# Notes on a minibinder for a Rhizobium family 29 glycosyltransferase

The target is a glycosyltransferase family 29 protein from Rhizobium; the stretch modelled may be one domain of it. The binder is a 78-residue helical minibinder. Structures and binding outcomes alike are computational estimates, drawn from predicted interfaces; nothing here has been measured.

Target sequence: MDRSVLDRVRTIAVIGNGAVDRRYAATIESHDLIIRFNDCRNFEECATRTDVVAVCNIGRAAKKLLSSPDWRNRPCVLEASQIWSTRDPLILPAMKRRLAESHPDLYDLCDDHTNDFGLFCAQTKKQHVVIPQSSYEAVFEELTAYWSGSYVTPSSGVIAISGALARFPNATITLAGFGHEGWEGHPFSAEKLLVDIWCQTTRVRRLENP

Starting design: MKKYGLTGEEYEEIKEAYMRLLAIYFVLFGREPTEELIKEHEEKFEEIAKEVIASGEKNLRQEIIKRGLLFIASLLRQ

This is the structural model for those sequences.
Amino acid sequence: MDRSVLDRVRTIAVIGNGAVDRRYAATIESHDLIIRFNDCRNFEECATRTDVVAVCNIGRAAKKLLSSPDWRNRPCVLEASQIWSTRDPLILPAMKRRLAESHPDLYDLCDDHTNDFGLFCAQTKKQHVVIPQSSYEAVFEELTAYWSGSYVTPSSGVIAISGALARFPNATITLAGFGHEGWEGHPFSAEKLLVDIWCQTTRVRRLENP
Amino acid sequence: MKKYGLTGEEYEEIKEAYMRLLAIYFVLFGREPTEELIKEHEEKFEEIAKEVIASGEKNLRQEIIKRGLLFIASLLRQ
């Protein structure tokens, strides 16, 4: 995608896997770009159009998606023209070193499947986008500034929002389905604060707070 | 040294985090800060730290950083 196409994107919907009120379906459908995550759990409930599926491209979660015919044939995945890998492989050596002390039981979390998603995209004529290290680092630095406790990694959700802010300089980013709940390895309470601050400091807004 | 109820080491760690976030936000908005803006932000950080400590907030680090980022964003929107 060339620079002029990116500059023309003015509205982006980023739809997490949490609950979304069906009343927002038409609003979501009206966005220039719609980003969903992984298995797109609220697809059809809150809208059907999907332009991007952002994925966790490391560890067992990535392996599970790649090995799943159900995922590969899911309507949201079939329709999407782009797959975003949310974790730049460049972050993995430092992440692995940090986690070796704090979470040794997660020995395979940093297993890199980025190239496998690239092959999937080549086979299916999709664009493969790797969210750059700088977008991950921005999230990690901000969360670390708030939070002194241990956590495994920022969620793919906040990494993708950071990536979208950088990639689409003229776009307002609208969030739905971000309940800030799920796997305990993600620092969701700090991420809620991060997103609330982004709503006041950046082009991000929440749809579910009418 | 202790400053506003924080150890000097704690104060400097939070200040360093704030200054790194300043640089990140300027990059996000496609801008380079001037030496004058950098100095202004260091002075503003001290004001924010004093206010937060006096406010009775439980999580000093989080509140200092939050208010600091809101100030950075207000300048970048101009």
């Amino acid at each position: 995608m060339d620079r002029s196409v990116l500059d023309r994107v003015r509205t982006i919907a980023v739809i997490g896997n949490g609950a979304v009120d069906r009343r927002y379906a038409a609003t979501i459908e009206s966005h220039d770009l719609i980003i969903r995550f992984n298995d797109c759990r609220n697809f059809e409930e809150c809208a059907t159009r999907t332009d991007v599926v952002a994925v966790c491209n490391i560890g067992r979660a990535a392996k599970k998606l790649l090995s799943s015919p159900d995922w590969r044939n899911r309507p949201c995945v079939l329709e999407a023209s782009q797959i975003w890998s949310t974790r730049d492989p460049l972050i993995l050596p430092a992440m692995k070193r940090r986690l070796a002390e704090s979470h040794p039981d997660l020995y395979d979390l940093c297993d890199d499947h980025t190239n496998d998603f690239g092959l999937f995209c080549a086979q299916t004529k999709k664009q493969h986008v790797v969210i750059p290290q700088s977008s991950y680092e921005a999230v990690f630095e901000e969360l670390t500034a708030y939070w002194s406790g241990s956590y495994v990694t920022p969620s793919s959700g906040v990494i993708a929002i950071s990536g979208a802010l950088a990639r689409f300089p003229n776009a307002t980013i609208t969030l739905a389905g971000f309940g800030h709940e799920g796997w305990e390895g993600h620092p969701f309470s700090a991420e809620k604060l991060l997103v609330d601050i982004w709503c006041q400091t950046t082009r991000v807004r929440r749809l579910e707070n009418p | 040294m202790k400053k506003y109820g924080l150890t000097g080491e704690e104060y400097e760690e939070i200040k360093e985090a704030y200054m790194r976030l300043l640089a990140i936000y300027f990059v996000l908005f496609g801008r380079e800060p001037t030496e004058e803006l950098i100095k202004e932000h260091e002075e503003k950080f001290e004001e924010i730290a004093k206010e937060v400590i006096a406010s009775g907030e439980k999580n000093l680090r989080q509140e200092i950083i939050k208010r600091g980022l809101l100030f950075i964003a207000s300048l970048l929107r101009q």

The starting design lays helix 1 and helix 3 against the target. From helix 1, binder Arg20 forms a salt bridge with target Glu141, Leu21 and Ile24 pack nearby, and Tyr25 hydrogen-bonds to target Glu142. From helix 3, the side chains of Arg61, Gln62 and Arg77 hydrogen-bond to target backbone, while Ile65, Lys66, Leu69, Leu70 and Ala73 pack between them. The surface they meet is mixed: acidic at Glu141 and Glu142, greasy or aromatic at Ala145, Tyr146 and Ile197.

Each design below changes the parent, meaning the best design so far.

## Helix 1 center and the end of helix 3

The first design is Y25N/R77K. In the parent, binder Tyr25 hydrogen-bonds to target Glu142, and the Arg77 side chain bonds to the backbone of target Gln200 while packing on Thr201. Bearing both substitutions, the binder is predicted to bind the target much more strongly, so Asn25 and Lys77 carry forward. Asn25 keeps the bond to Glu142, while Lys77 only grazes target Gln200, Thr201 and Thr202. Elsewhere, binder Leu28 gains contact with target Ser162 and Trp198. Perhaps a smaller polar residue at 25 lets the helix settle closer, but the two changes are not separated.

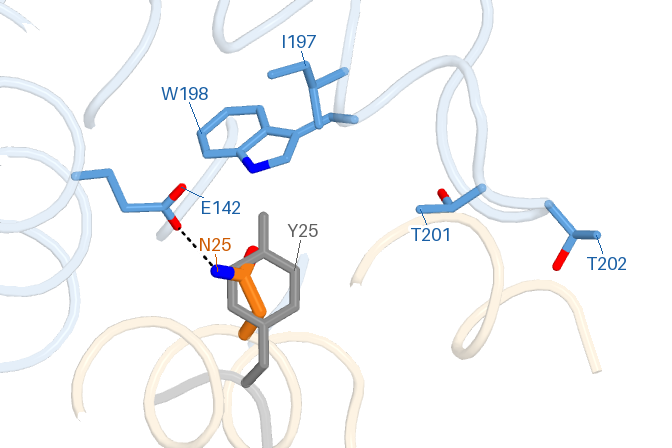
Close-up of Y25N, with the old side chain in gray, the new one in orange and target residues Glu142, Ile197, Trp198, Thr201 and Thr202 in blue. Each close-up shows one of several predicted models, with close polar atoms joined by dashes; the discussion ignores those that don't recur across predictions.

## Helix 3 beside Tyr146

Next comes E57K/I65M. Glu57, in a binder loop, has no lasting contact with the target; Ile65 packs on target Ala145 and Tyr146. My guess, from the modelling, is that the pair weakens binding, and the parent stands. Met65 keeps Tyr146 but loses Ala145, and Lys57 still meets nothing. Binder Asn59 even gains a hydrogen bond to target Ser148, so the contacts explain the decline only in part.

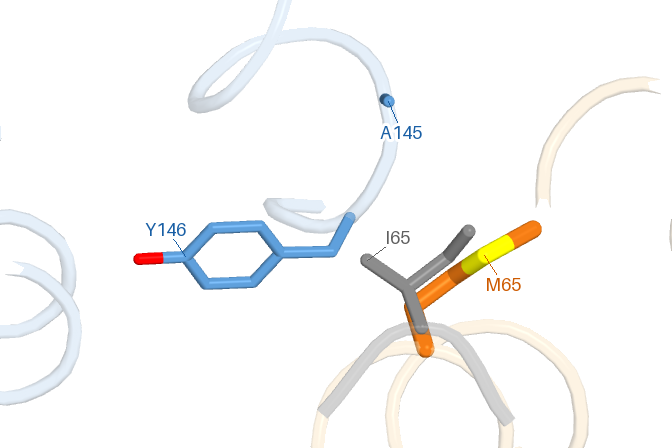
Close-up of I65M, with target residues Ala145 and Tyr146.

## The greasy face of helix 1

K15F/L28R moves to helix 1. Lys15 makes no steady contact, whereas Leu28 packs on target Ser162, Leu165 and Trp198. With these in place, the binder is predicted to fall far short of the parent, which is kept. Arg28 forms a salt bridge with target Glu142 and still packs on Leu165 and Trp198. A likely reading is that burying a charge beside greasy residues costs more than the salt bridge returns, though Phe15 may contribute.

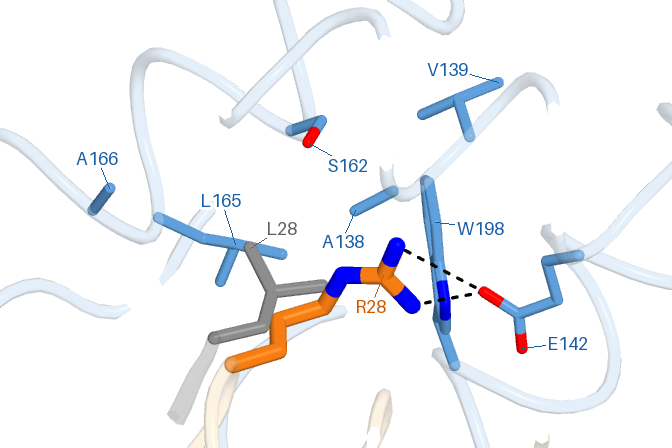
Close-up of L28R, with target residues Ala138, Val139, Glu142, Ser162, Leu165, Ala166 and Trp198.

L21R/R61K touches both helices. Binder Leu21 packs on target Glu142 and Ala145; the Arg61 side chain bonds to the backbone of Ala145 and packs there too. Bearing this pair, the binder is predicted to bind the target far less strongly, and the parent is unchanged. The model no longer places either residue reliably, so there are no new contacts to read. Arginine at 21 could in principle attract the nearby glutamates, but it probably replaces leucine's greasy contact with Ala145 poorly.

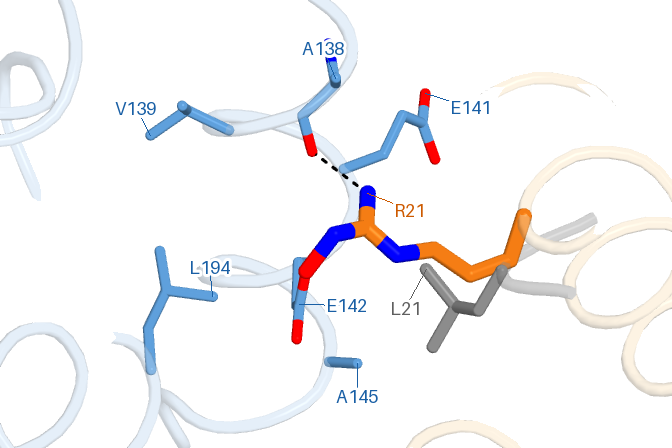
Close-up of L21R, with target residues Ala138, Val139, Glu141, Glu142, Ala145 and Leu194.

L28Q/Q62E returns to Leu28, with its packing on target Ser162, Leu165 and Trp198, and adds Gln62, which packs on target Tyr146. My guess is that the pair weakens binding greatly, as the prediction has it; neither change is kept. Gln28 hydrogen-bonds to Ser162 and holds Leu165 but loses Trp198, while Glu62 stays on Tyr146. The polar side chain at 28 seems a poor trade for leucine's packing on the tryptophan, with Glu62 a possible accomplice.

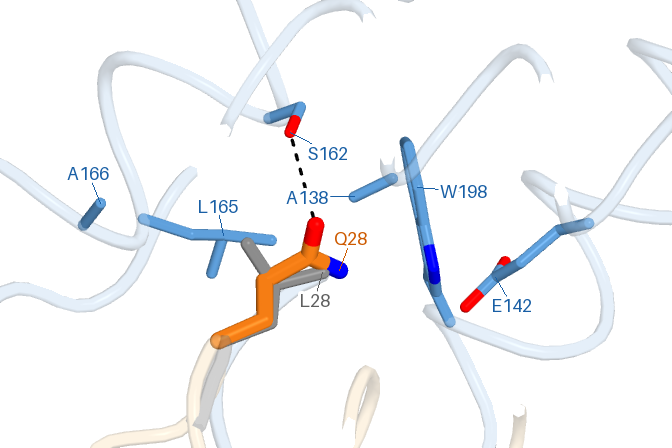
Close-up of L28Q, with target residues Ala138, Glu142, Ser162, Leu165, Ala166 and Trp198.

L21M/L28N changes two leucines on the same helix: Leu21 on target Glu142 and Ala145, and Leu28 on Ser162, Leu165 and Trp198. With both in place, the binder is expected to underperform the parent by a wide margin, so the leucines remain. Neither new side chain gets a dependable position. Asparagine is shorter and more polar than leucine, which likely suits the greasy surroundings of 28 badly; methionine's share is unknown.

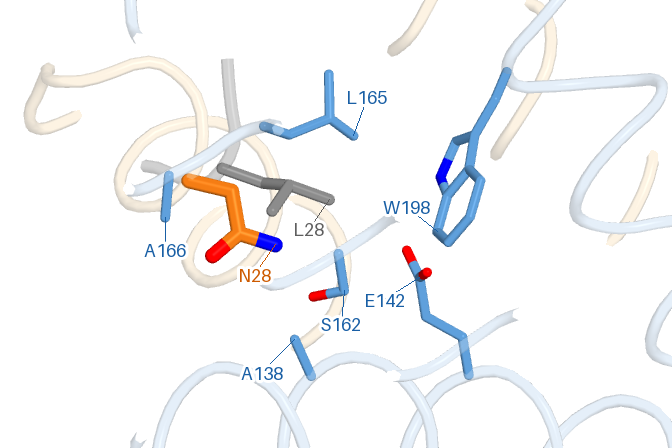
Close-up of L28N, with target residues Ala138, Glu142, Ser162, Leu165, Ala166 and Trp198.

## Along helix 3

L69K/K77Y works on helix 3 alone. Binder Leu69 packs on target Ile197, and Lys77 lightly brushes Gln200, Thr201 and Thr202. Bearing these substitutions, the binder is predicted to bind the target much less strongly, and the parent holds. The modelled placement of both residues is unreliable. A charged lysine is a plausible misfit against Ile197, though Tyr77 cannot be cleared.

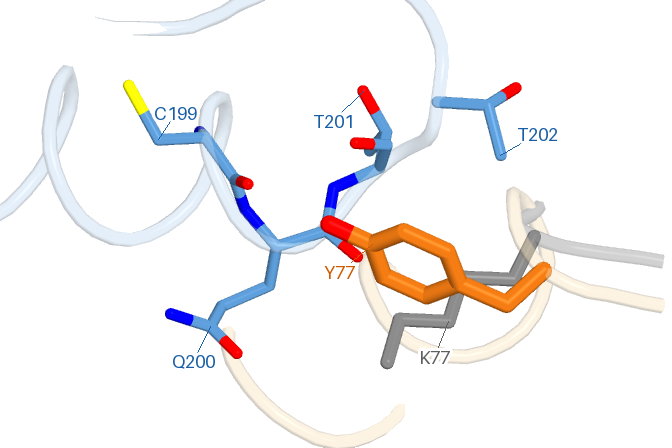
Close-up of K77Y, the variant laid onto the earlier design's pose, with target residues Cys199, Gln200, Thr201 and Thr202.

R61K/K66R swaps one positive residue for another at each site. Arg61 bonds through its side chain to the backbone of target Ala145, and Lys66 packs on target Leu193. My guess, following the computed ranking, is that the pair weakens binding, though less drastically than the design before it; the parent stays. Lys61 merely skims Ala145 without the hydrogen bond, and Arg66 shifts to Tyr146. Since charge is preserved, the lost bond at 61 is the likelier reason.

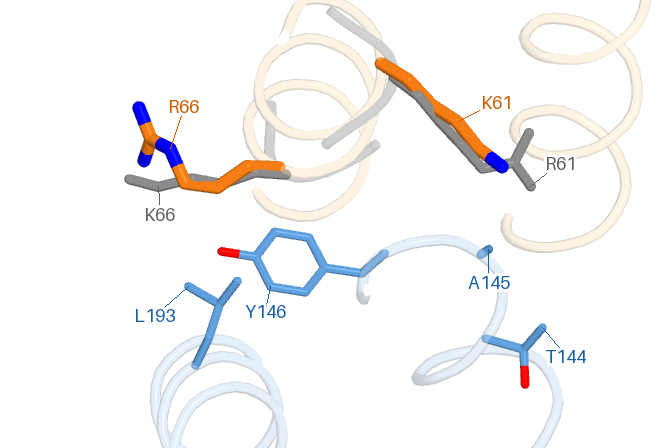
Close-up of K66R and R61K, with target residues Thr144, Ala145, Tyr146 and Leu193.

## Across both helices

R20H/Q62N pairs Arg20, in its salt bridge with target Glu141, with Gln62, packed on target Tyr146. With both changed, the binder is predicted to trail the parent badly, and neither substitution is adopted. No trustworthy contacts emerge for His20 or Asn62. Asparagine is shorter than glutamine and may cover Tyr146 less well, but the histidine could equally matter.

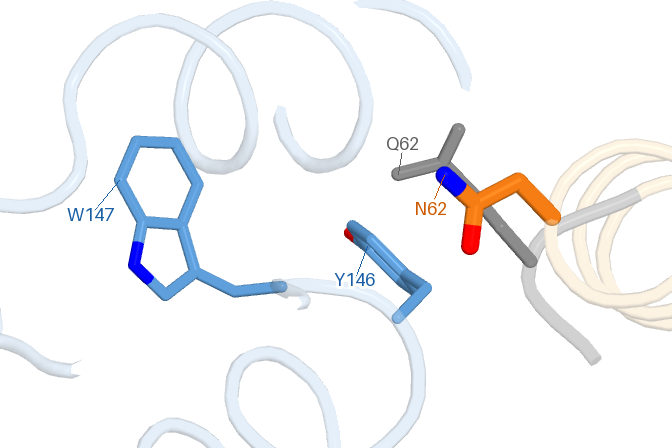
Close-up of Q62N, with target residues Tyr146 and Trp147.

L69F/A73G alters Leu69, which packs on target Ile197, and Ala73, which lies lightly against Ile197, Gln200 and Thr201. Bearing the pair, the binder is predicted to bind the target far less strongly, so Leu69 and Ala73 stay. The model commits to no position for either replacement. Phenylalanine may be too bulky where leucine fits, though glycine, which loosens helices, clouds the reading.

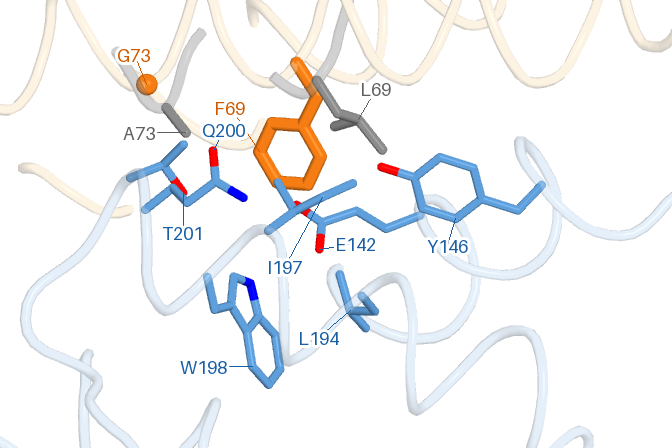
Close-up of L69F and A73G, with target residues Glu142, Tyr146, Leu194, Ile197, Trp198, Gln200 and Thr201.

N25L/L76H revisits position 25, where Asn25 hydrogen-bonds to target Glu142, and adds Leu76, which just reaches target Thr201. My guess, again from the prediction, is that this weakens binding severely; the parent is retained. Neither new residue is confidently placed. Leucine's side chain cannot hydrogen-bond to Glu142, a likely part of the loss, with His76 a second suspect.

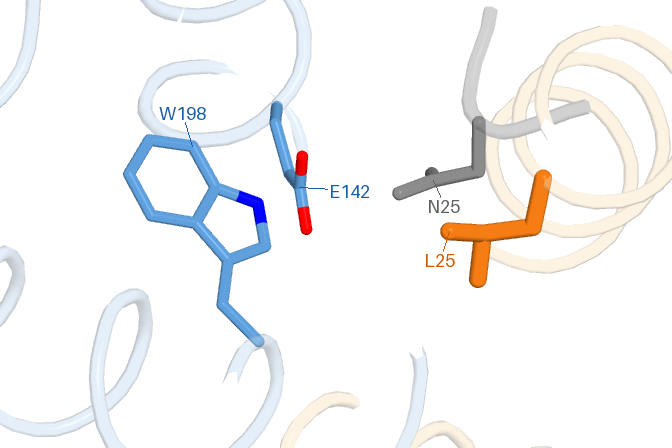
Close-up of N25L, with target residues Glu142 and Trp198.

I24R/L69F changes Ile24, packed on target Ala138, Glu141 and Glu142, together with Leu69 on target Ile197. With these in place, the binder is predicted to do far worse than the parent, which carries on intact. The new side chains have no reliable modelled contacts. Arginine might be drawn to the two glutamates, yet it gives up isoleucine's greasy fit beside Ala138; Phe69 may share the blame.

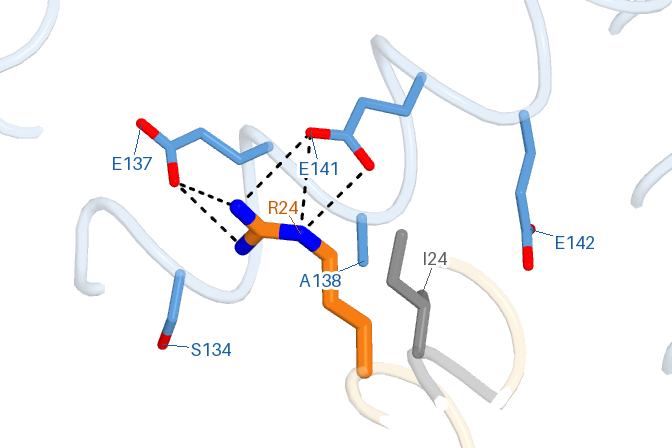
Close-up of I24R, with target residues Ser134, Glu137, Ala138, Glu141 and Glu142.

L28F/F29H alters neighbors on helix 1. Leu28 packs on target Ser162, Leu165 and Trp198; Phe29 packs on target Leu165, Trp198, Thr201 and Arg203. Bearing both, the binder is predicted to bind the target much less strongly, and the original pair is kept. Neither replacement is placed with confidence. Phe28 is still greasy but bulkier, so size may matter here as well as polarity; the more polar His29 is an equally fair suspect.

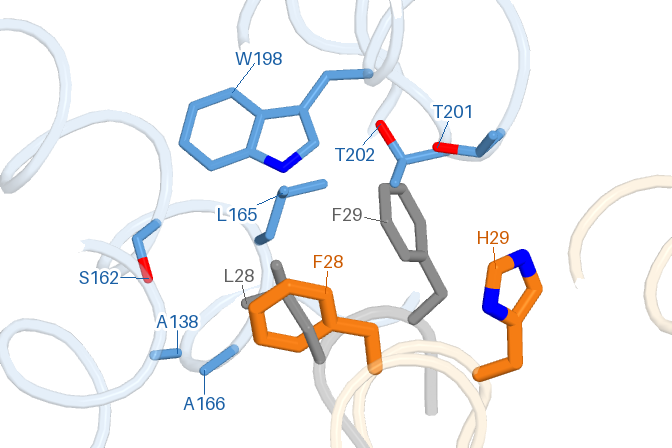
Close-up of L28F and F29H, with target residues Ala138, Ser162, Leu165, Ala166, Trp198, Thr201 and Thr202.

## Arg61 and its neighbors

R61K/I65S affects two residues that share target Ala145: Arg61 bonds to its backbone, and Ile65 packs on it and on Tyr146. My guess is that the pair weakens binding greatly, in line with the computed result, and the parent remains. The model offers no firm contacts for Lys61 or Ser65. Serine is small and polar, so it probably cannot replace isoleucine's packing.

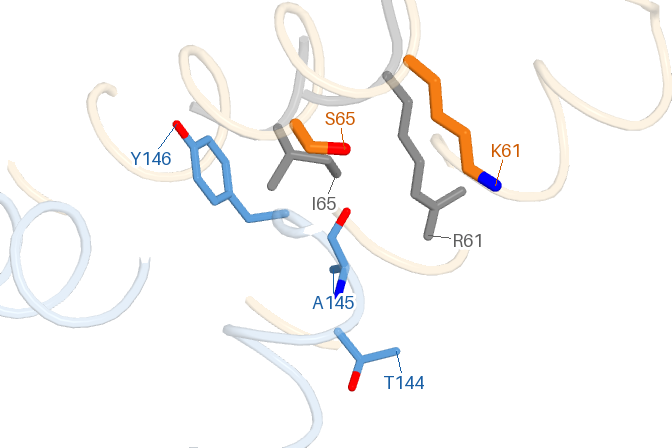
Close-up of I65S and R61K, the variant laid onto the earlier design's pose, with target residues Thr144, Ala145 and Tyr146.

R61V/I65W takes the same two positions, with the same starting contacts, toward greasy residues. With both in place, the binder is predicted to lag far behind the parent, so Arg61 and Ile65 stay. Again the new side chains have no settled position. Valine's side chain cannot make Arg61's hydrogen bond, while tryptophan may be too large for isoleucine's place.

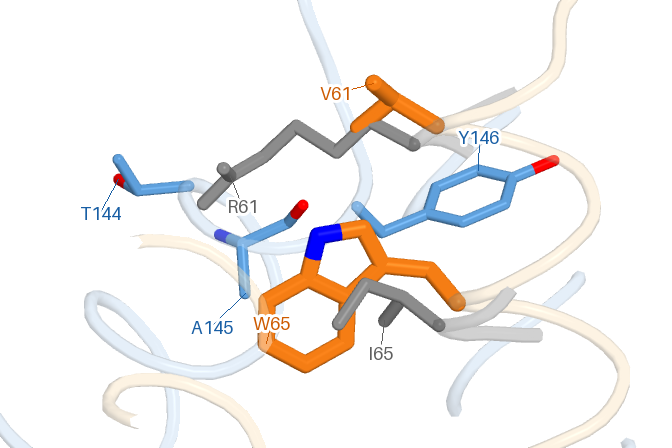
Close-up of I65W and R61V, the variant laid onto the earlier design's pose, with target residues Thr144, Ala145 and Tyr146.

R61L/L69F combines Arg61, bonded to the backbone of target Ala145, with Leu69, packed on target Ile197. Bearing this pair, the binder is predicted to bind the target far less strongly, and the parent is untouched. Neither replacement is modelled with confidence. Leucine at 61, like valine, has no side-chain hydrogen bond to offer, though Phe69 could also be at fault.

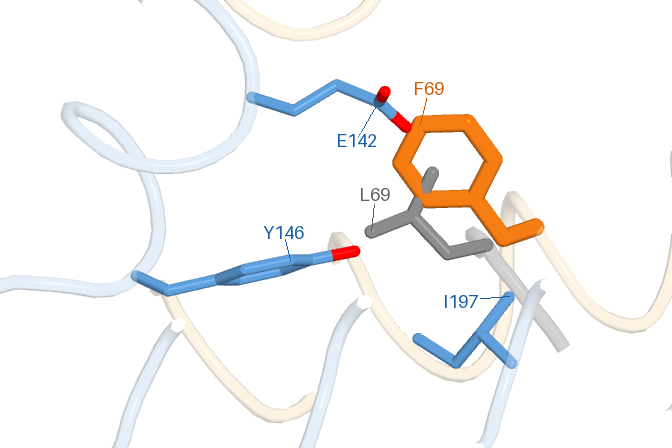
Close-up of L69F, with target residues Glu142, Tyr146 and Ile197.

## Positions 20, 62, 25 and 70

R20H/Q62F again changes Arg20, in its salt bridge with target Glu141, and Gln62, on target Tyr146. My guess, as the model ranks it, is a large weakening of binding, and the parent keeps both residues. No believable contacts appear for either new side chain. An aromatic residue near Tyr146 might look promising, but phenylalanine lacks glutamine's polarity and is bulkier; His20 remains a confounder.

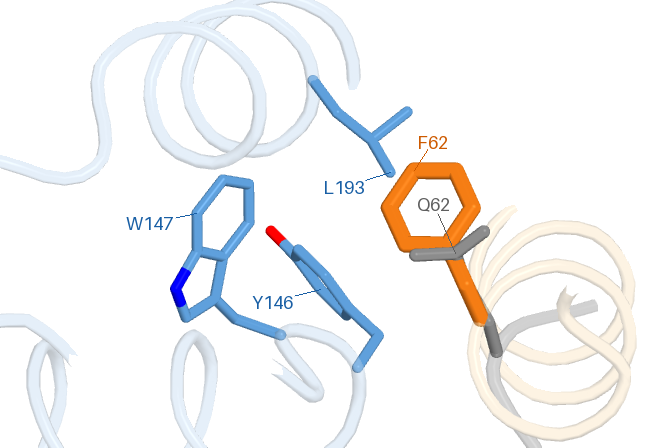
Close-up of Q62F, with target residues Tyr146, Trp147 and Leu193.

N25S/L70E changes Asn25, hydrogen-bonded to target Glu142, and Leu70, packed on target Ile197. With these in place, the binder is predicted to outperform the parent, by a clear but not huge step, and Ser25 and Glu70 are carried forward. Ser25 keeps the bond to Glu142, and Glu70 still packs on Ile197. Binder Leu28 gains target Ala138, Leu69 gains Glu142 and Leu76 packs on Thr201, while Arg20 loses its salt bridge with Glu141. The added packing may help, but the contacts do not show which substitution matters.

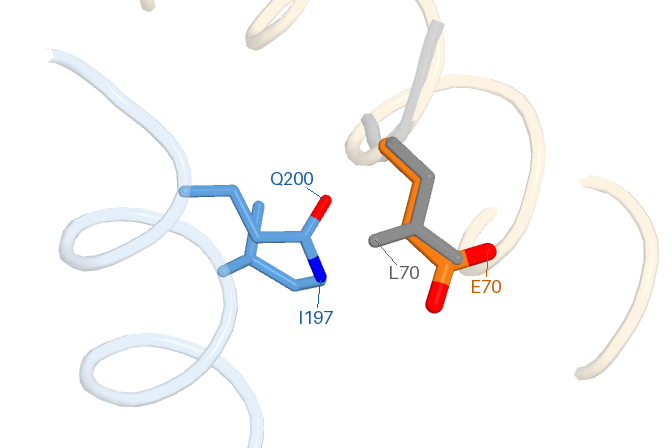
Close-up of L70E, with target residues Ile197 and Gln200.

## The assembled interface

The best design overall is this last one, which differs from the starting design by Y25S/L70E/R77K and is predicted to bind far better than it.

Final design: MKKYGLTGEEYEEIKEAYMRLLAISFVLFGREPTEELIKEHEEKFEEIAKEVIASGEKNLRQEIIKRGLEFIASLLKQ

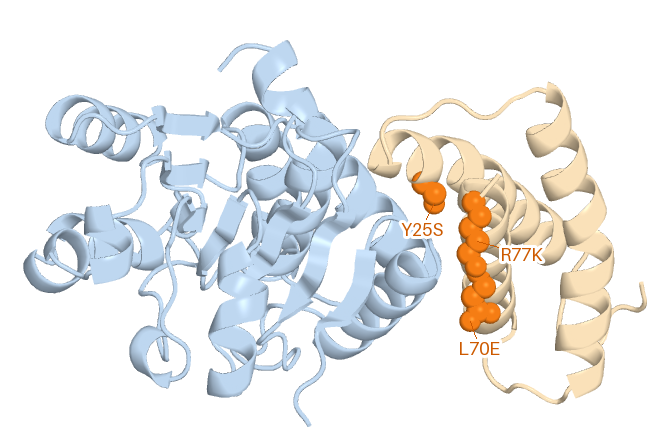
The whole final complex, with the target in pale blue, the binder in pale orange and the side chains that differ from the start as orange spheres.

## What this target wants from a binder

The predictions favor a greasy core on helix 1, with Leu21, Ile24, Leu28 and Phe29 set against target Ala138, Ala145, Leu165 and Trp198. Leu28 has the broadest evidence: arginine, glutamine, asparagine and phenylalanine all fare far worse there, though always alongside another change. New polar contacts at 28 do not rescue the designs that make them.

Position 25 favors a small polar side chain that can hydrogen-bond to target Glu142. Asparagine and serine both appear in improved designs, while leucine appears in a much poorer one.

On helix 3, the predictions favor arginine at 61, whose side chain reaches the backbone of target Ala145; lysine, valine and leucine all appear in weaker designs. They also favor glutamine at 62, isoleucine at 65 and leucine at 69, near target Tyr146 and Ile197. Bulkier, smaller or charged replacements at these sites are best avoided, with the caution that none was tried alone.

The edge is more forgiving. Glutamate at 70 and lysine at 77 both sit in the best design, and the salt bridge from Arg20 to target Glu141 is absent from it, so that bridge seems dispensable. The broad lesson is to keep the greasy core well fitted, place polar groups where they meet Glu142 or exposed backbone, and not to assume that one new salt bridge or hydrogen bond will pay for lost packing.